# Shaping a minibinder interface against triosephosphate isomerase

The target is triosephosphate isomerase.

Target sequence: MKKVKKLVVGNWKMNPVSLEEARKIVGTVKRNMKNIKRTEVVFCPPFVYLSPLSKAMKGSLSLGAQDANSETAGPFTGEVGHLQLPQFGVKYVIVGHSERRNMGETDEIVNKKVQSVTSLGMTAIVCVGESSRDANGEYLDFVKQQILKALKDVPKKSFENIVIAYEPIWAIGAKQAMTSLDLHEMSIFIKKVLKDSYSIASDGVRIIYGGSVDRVNASSLVKEGNVSGLLVGRQSLESKDFVEIINLVDAQ

Starting binder sequence: MTEENVEEIEKKLGDDEEQKEIFRVFAANLLRLQRQVEEGKVSEEEGFKQLKGDVKRYKKFFVESEKFKETYYELFDKFALDVFGEEGVRRYR

Folding the sequences together gives this model.
């Protein structure tokens, strides 16, 4: 049996405003990693902080980018290309986040990003999630199509570099996260989609959950929700809370 | 419906651990719904709507097998009978 490390991803979004605060968050987390044995921790800061934070990444600490353009180079003002990232030690890239989809990112664009990111050996953290839930499960079909379209034509060997981040849009910024029972249902469903469409074993792709994760719900989401980790937003900027979330996940 | 009822029905899945995991999730959903209806947090009509939704969602998880179908419907029947009575069983099917 191959042990796959748990994954805790801090998506900082457009925060913090200062590099010194960013270094402080990383420093606090780094000082509290000595007892962490089964969990990889990924910081996804704004692009401008990738270079200055790269030297701090050791052991189970890794950098992620919040996005990557699939073009190799060219006239894409304001964009950061996938080829630019590895030189800064970036090992993960968030792709298809709901905030980007809301700004017009299509499933076809997400697919190109998945293919480009994985072709370089970085891991794509592919975000999927419904905006609302109907009683008949049409949201399940929606999430299935997001997965299938994002992974279209991805070589089978590249699936070791895929993480599915299930982040229902209605749970982002909500007072409460999804219940662990409802999350367990979704983790089974996603695993089945991967098995049926790509012949991926149940433990072949890590599934992580995002949406109002905090120190109160982290343990239950991972254990009872049957996921391999968490995508943490606001709480990843609160270094002490983030350390506690990491510890709770590692204990699972 | 009781956890003992669920365990008894689950045994009919044999040693298929994947099916047992799916079954346990749907059983847990129904036990939670039963509690919510009994506590008045969910009306009987809302509970019935959710049961029908659970049946539709179960079908999305499955490659059809007569053995598995019968076992899941046994679970749904037991829940419907215990919460809504014999009329409820007839209505959801």
């Amino acid at each position: 049996m191959k042990k796959v490390k748990k994954l805790v991803v801090g998506n900082w979004k457009m925060n913090p405003v200062s590099l010194e605060e960013a270094r402080k968050i990383v420093g606090t987390v780094k000082r509290n990693m000595k007892n962490i044995k089964r969990t990889e921790v990924v910081f996804c800061p704004p692009f401008v902080y990738l270079s200055p934070l790269s030297k701090a990444m050791k052991g189970s600490l890794s950098l992620g980018a919040q996005d990557a353009n699939s073009e190799t180079a060219g006239p894409f003002t304001g964009e950061v290309g996938h080829l630019q990232l590895p030189q800064f030690g970036v090992k993960y890239v968030i792709v298809g986040h709901s905030e980007r989809r809301n700004m017009g990112e299509t499933d076809e664009i997400v697919n190109k990003k998945v293919q480009s990111v994985t072709s370089l050996g970085m891991t794509a953290i592919v975000c999927v999630g419904e905006s609302s839930r109907d009683a008949n499960g049409e949201y399940l079909d929606f999430v299935k199509q997001q997965i299938l379209k994002a992974l279209k034509d991805v070589p089978k060997k590249s699936f070791e570099n895929i993480v599915i981040a299930y982040e229902p849009i209605w749970a982002i910024g909500a007072k409460q996260a999804m219940t662990s029972l409802d999350l367990h249902e979704m983790s089974i469903f996603i695993k089945k989609v991967l098995k049926d469409s790509y012949s991926i074993a149940s433990d072949g792709v890590r599934i992580i959950y995002g949406g109002s994760v905090d120190r109160v719900n982290a343990s239950s989401l991972v254990k009872e929700g049957n996921v391999s980790g968490l995508l943490v937003g606001r709480q990843s900027l609160e270094s002490k809370d983030f350390v506690e979330i990491i510890n709770l996940v590692d204990a699972q | 419906m009781t956890e003992e009822n669920v365990e008894e029905i689950e045994k009919k899945l044999g040693d298929d651990e994947e099916q047992k995991e799916i079954f346990r999730v749907f059983a847990a959903n129904l036990l939670r719904l039963q509690r919510q209806v009994e506590e008045g947090k969910v009306s009987e009509e809302e509970g019935f709507k959710q049961l029908k939704g659970d049946v539709k969602r179960y079908k999305k998880f499955f490659v059809e097998s007569e053995k598995f179908k019968e076992t899941y419907y046994e679970l749904f029947d037991k829940f419907a009978l215990d919460v809504f009575g014999e009329e409820g069983v007839r209505r959801y099917r």

All structures and outcomes here come from comparing computer predictions of the complex, and none is measured.

## Helix 4 and the face of helix 3

The first candidate puts methionine in place of Tyr72, a residue in the binder's helix 4 with no stable target contact. The result is a predicted gain, and this candidate becomes the incumbent, the design on which further swaps are made. Met72 makes no stable contact either. Elsewhere, binder Glu18 and Phe61 reach target Lys192, while binder Glu21 loses its hydrogen bond to target His184. These distant shifts do not clearly explain the gain.

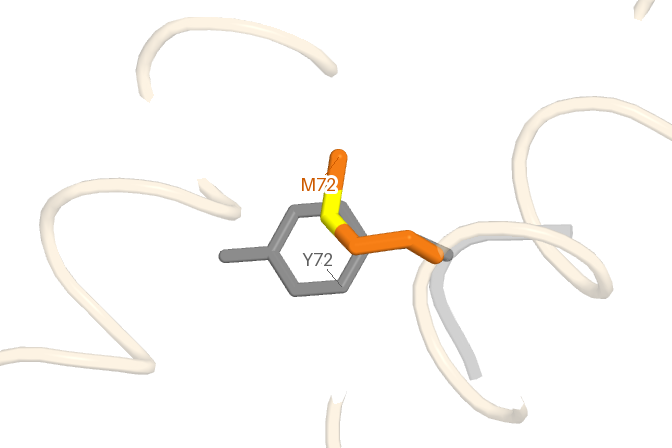
Methionine (orange) in place of Tyr72 (gray), with target residues, blue in other close-ups, too distant to draw. Throughout, dashed lines are the polar contacts of just the one model drawn; the text counts only contacts that most of the models share.

Next comes proline in place of Arg57, which extends from helix 3 to lie against target Gly137, Tyr139 and Leu140 and form a salt bridge with Glu185. A large predicted loss follows, so arginine stays. Pro57 touches only target Leu140, and binder Arg32 loses its polar links to target Thr179 and Asp182. Proline lacks arginine's reach and charge, and with no backbone amide hydrogen it may also distort the helix.

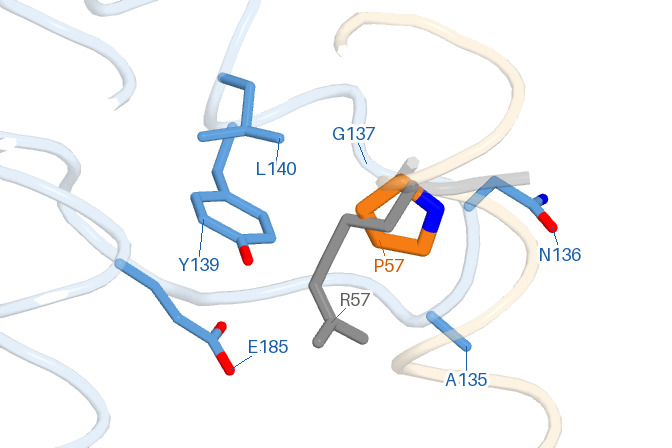
Proline in place of Arg57, with target residues including Gly137, Tyr139, Leu140 and Glu185.

## Along helices 2 and 3

On helix 2, a candidate tries tryptophan in place of Ile22, which only grazes target Ile188. The prediction is essentially unchanged, and the incumbent stands. Trp22 rests against target Ile188 and Lys192, but binder Glu18 and Lys60 give up contacts, perhaps offsetting the added surface.

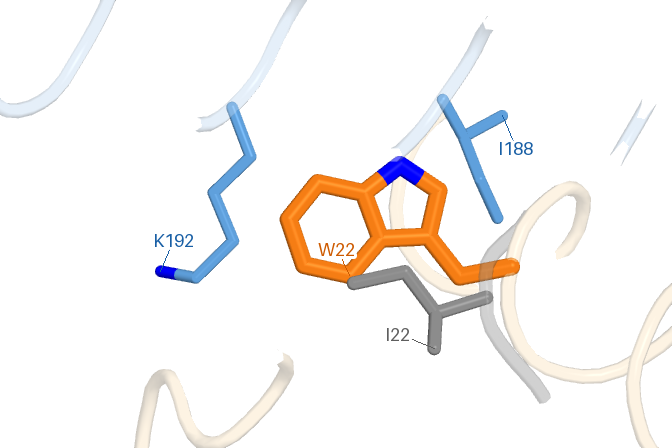
Tryptophan in place of Ile22, beside target Ile188 and Lys192.

Leucine in place of Asp54 alters a helix 3 position with no lasting hold on the target. This swap brings a predicted gain and is carried forward. Leu54 has no lasting contact either, though binder Glu21 regains its hydrogen bond to target His184. Removing a negative charge may ease repulsion from target Glu185, which Asp54 approaches in the Pro57 candidate, but the evidence is indirect.

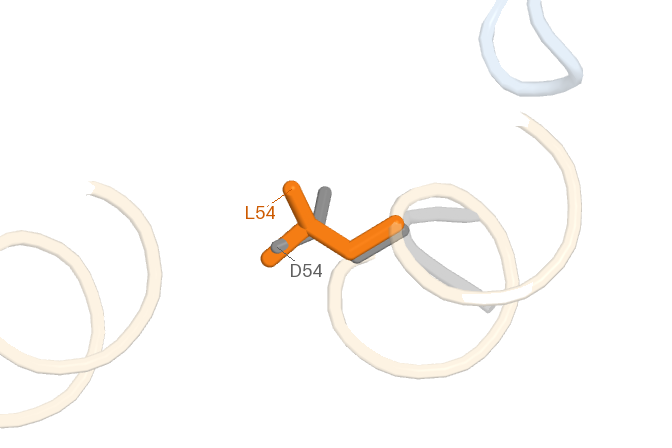
Leucine in place of Asp54, with no target residue near enough to show.

The next swap is valine in place of Phe61, a helix 3 residue that sits against target Glu185, Ile188 and Phe189 and has a backbone hydrogen bond with Lys192. It ends in a predicted loss, and phenylalanine is retained. Val61 reaches only target Phe189. Binder Phe62 picks up target Ile188 and Phe189, but apparently cannot make up for the missing ring.

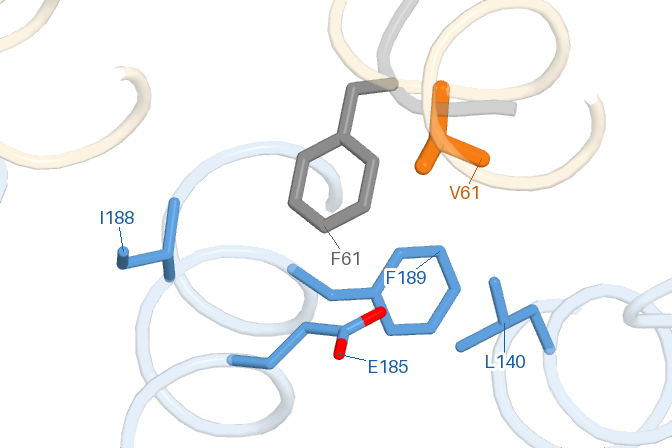
Valine in place of Phe61, among target Leu140, Glu185, Ile188 and Phe189.

## The rim of the interface

Lysine in place of Arg24 changes a helix 2 residue that has no regular partner on the target. Neither gain nor loss is predicted, so arginine remains. Lys24 also lacks a partner, as might be expected of a similar side chain. The backbone hydrogen bond between binder Phe61 and target Lys192 disappears at no evident cost.

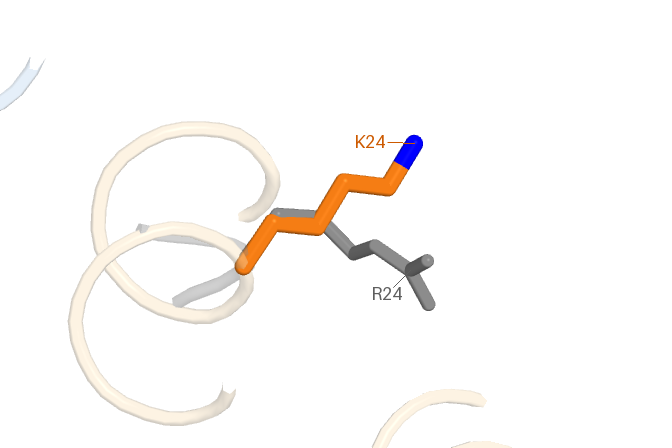
Lysine in place of Arg24, with no target residue within drawing range.

Another candidate has histidine in place of Lys56, which leans from helix 3 onto Asn136 in a target loop. The prediction holds level and the swap is set aside. His56 meets the same asparagine, suggesting that this contact does not specifically need lysine.

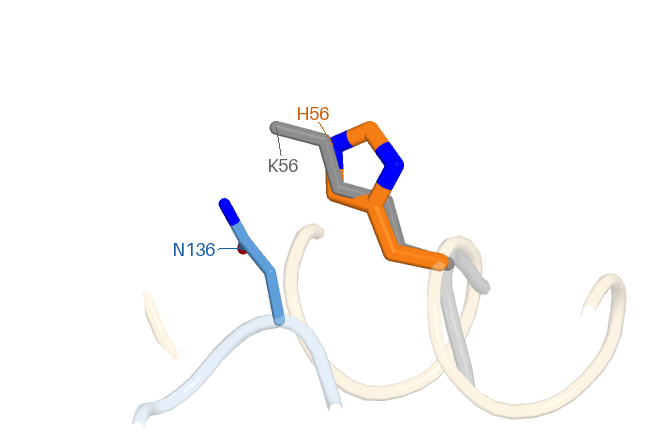
Histidine in place of Lys56, next to target Asn136.

Aspartate in place of Glu18 shortens the helix 2 side chain that forms a salt bridge with target Lys195. The predicted effect is negligible, and the incumbent keeps glutamate. Asp18 preserves the bridge, so the shorter acid seems to have enough reach.

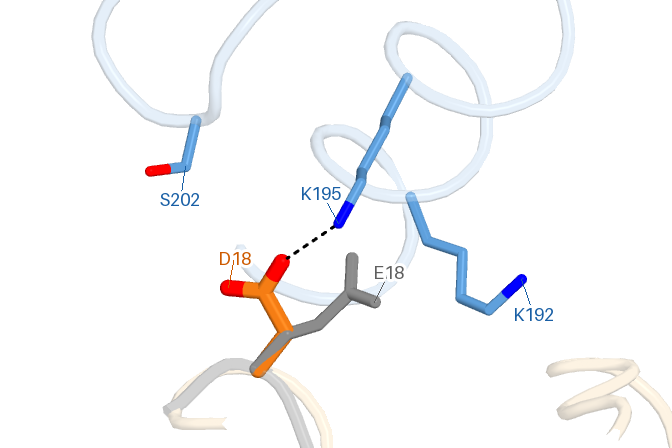
Aspartate in place of Glu18, near target Lys192, Lys195 and Ser202.

## Helix 2 against the target helix

Consider glutamate in place of Val25, which nestles among target His184, Glu185 and Ile188. This candidate shows a predicted loss and is dropped. Glu25 keeps those neighbours, adds target Leu181, and hydrogen-bonds to His184 and the backbone of Glu185. However, it also brings its negative charge close to that of Glu185. Repulsion and the cost of burying a charge probably outweigh the new bonds.

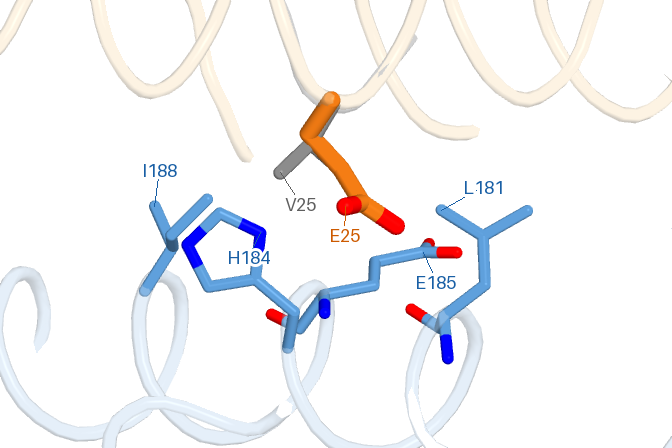
Glutamate in place of Val25, facing target Leu181, His184, Glu185 and Ile188.

Further along the helix comes tyrosine in place of Arg32. The arginine hydrogen-bonds to target Thr179, lies along Leu181 and forms a salt bridge with Asp182. A loss is predicted, leaving the incumbent intact. Tyr32 retains only the contact with target Leu181, which binder Ala28 and Asn29 no longer touch. The missing polar links are a likely cause.

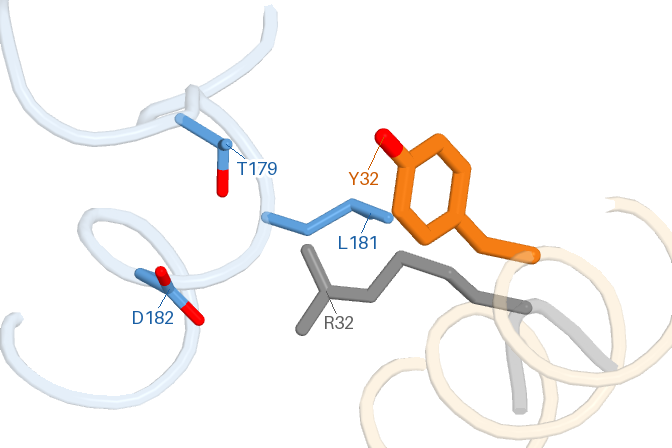
Tyrosine in place of Arg32, by target Thr179, Leu181 and Asp182.

Histidine in place of Arg32 presents a smaller ring to the same target partners, Thr179, Leu181 and Asp182. It too gives a predicted loss and is not kept. His32 touches only the leucine, this time with no contacts changing elsewhere. That strengthens the inference that both rings suffer from losing arginine's salt bridge and hydrogen bond.

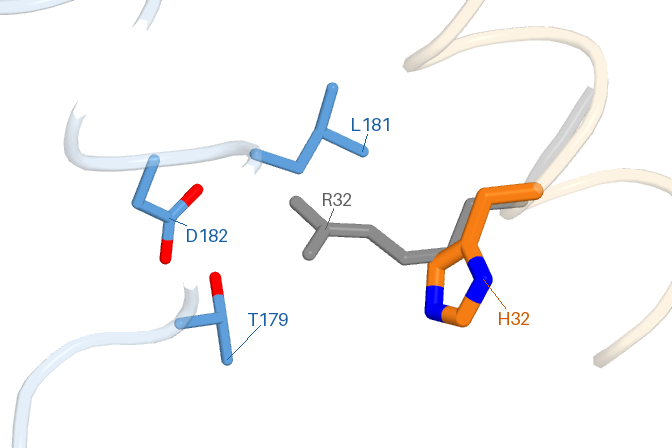
Histidine in place of Arg32, by target Thr179, Leu181 and Asp182.

Serine in place of Ala28 adds a hydroxyl to a small residue resting on target Leu181. The prediction hardly moves, so alanine stays. Ser28 keeps the contact, and its hydroxyl appears to find no useful partner on the target.

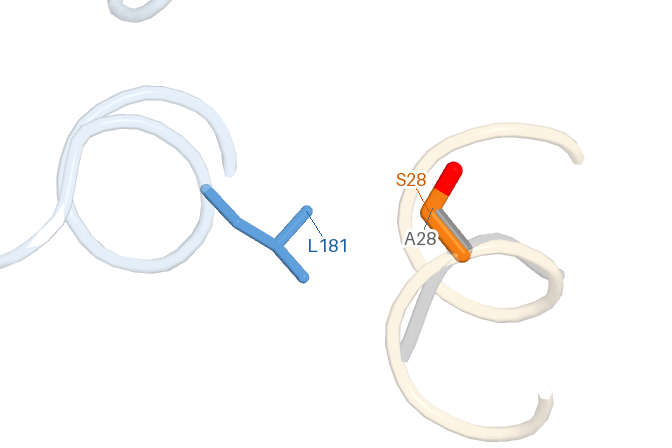
Serine in place of Ala28, alongside target Leu181.

With tyrosine in place of Phe26, a hydroxyl joins a ring that just brushes target Glu185. The candidate comes out about even with the incumbent and is not adopted. Tyr26 presses against that glutamate and hydrogen-bonds to it, while binder Phe61 loses touch with it. The new bond may merely replace one made with water.

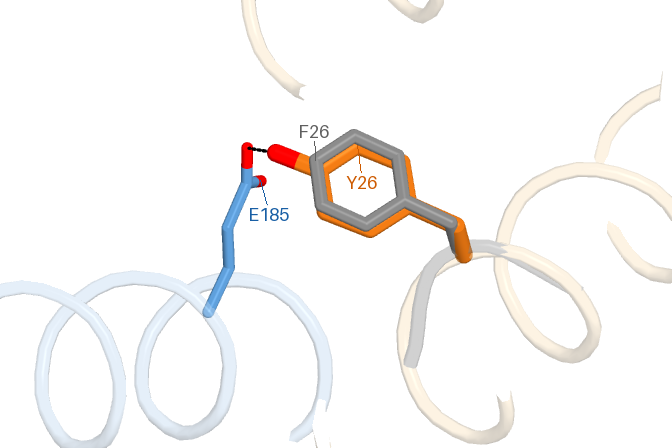
Tyrosine in place of Phe26, near target Glu185.

Now take leucine in place of Asn29, which touches target Leu181 and hydrogen-bonds to Glu185. A predicted gain makes this the new incumbent. Leu29 gives up the hydrogen bond and fits against both target residues. Binder Phe61 shifts from target Glu185 to Leu140 and Asp141, taking over from binder Lys60, and binder Phe62 meets target Ile188. Better nonpolar packing, locally or through these shifts, plausibly accounts for the gain.

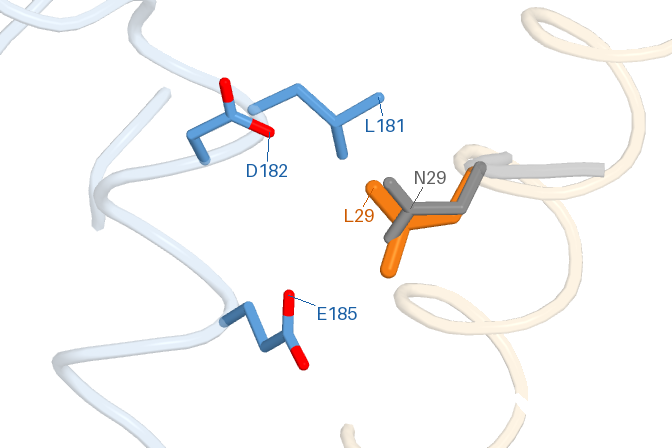
Leucine in place of Asn29, opposite target Leu181, Asp182 and Glu185.

## The N-terminal part of helix 2

Tyrosine in place of Glu21 replaces a residue that hydrogen-bonds to target His184 and Asn226 and lies against His184 and Ile188. The predicted loss is large, and glutamate stays. Tyr21 finds no stable contact, and binder Glu64 loses its salt bridge to target Lys195. The bulky ring probably cannot occupy the polar site that suits the carboxylate.

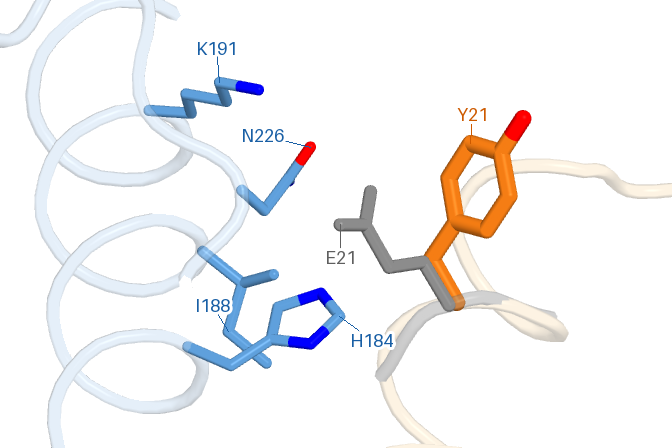
Tyrosine in place of Glu21, with target His184, Ile188, Lys191 and Asn226.

Aspartate in place of Glu18 returns, now on the Leu29 incumbent, where the glutamate lies against target Lys195 and pairs with its charge. Again there is no appreciable predicted change, and the incumbent stands. Asp18 keeps the salt bridge and exchanges the packing for a hydrogen bond to target Ser202, apparently an even trade.

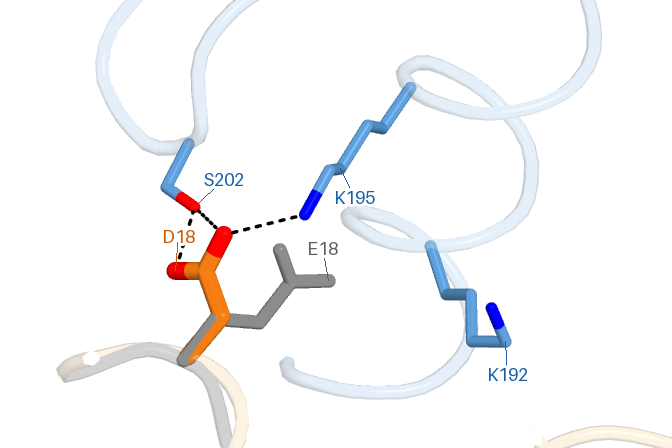
Aspartate in place of Glu18, shown with target Lys192, Lys195 and Ser202.

## The interface as a whole

The best design carries Leu29, Leu54 and Met72. It represents a large predicted gain over the start, and its interface is modelled with confidence.

Final binder sequence: MTEENVEEIEKKLGDDEEQKEIFRVFAALLLRLQRQVEEGKVSEEEGFKQLKGLVKRYKKFFVESEKFKETMYELFDKFALDVFGEEGVRRYR

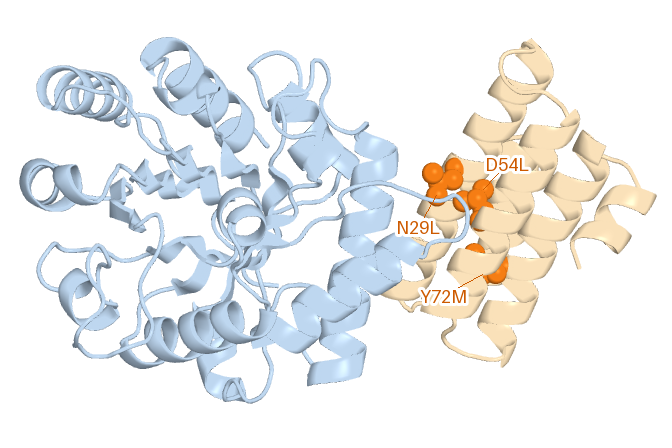
The final complex, with the target pale blue, the binder pale orange and the changed side chains as orange spheres.

The predictions favor a binder that covers the target helix from Leu181 to Phe189 with nonpolar side chains: a compact valine at binder position 25, leucine at 29 and a large aromatic ring at 61. Around these they favor matched polar partners, with binder Glu21 meeting target His184 and Asn226, binder Arg32 meeting target Thr179 and Asp182, and binder Arg57 spanning target Glu185 and the loop around Gly137. Away from direct contact, Leu54 and Met72 are preferred for less certain reasons.

Either acid serves at binder position 18, and positions 22, 24, 26, 28 and 56 tolerate the swaps tried without benefit. The predictions disfavor an acid at 25, proline at 57, a small side chain at 61, and rings that sacrifice the polar contacts at 21 or 32.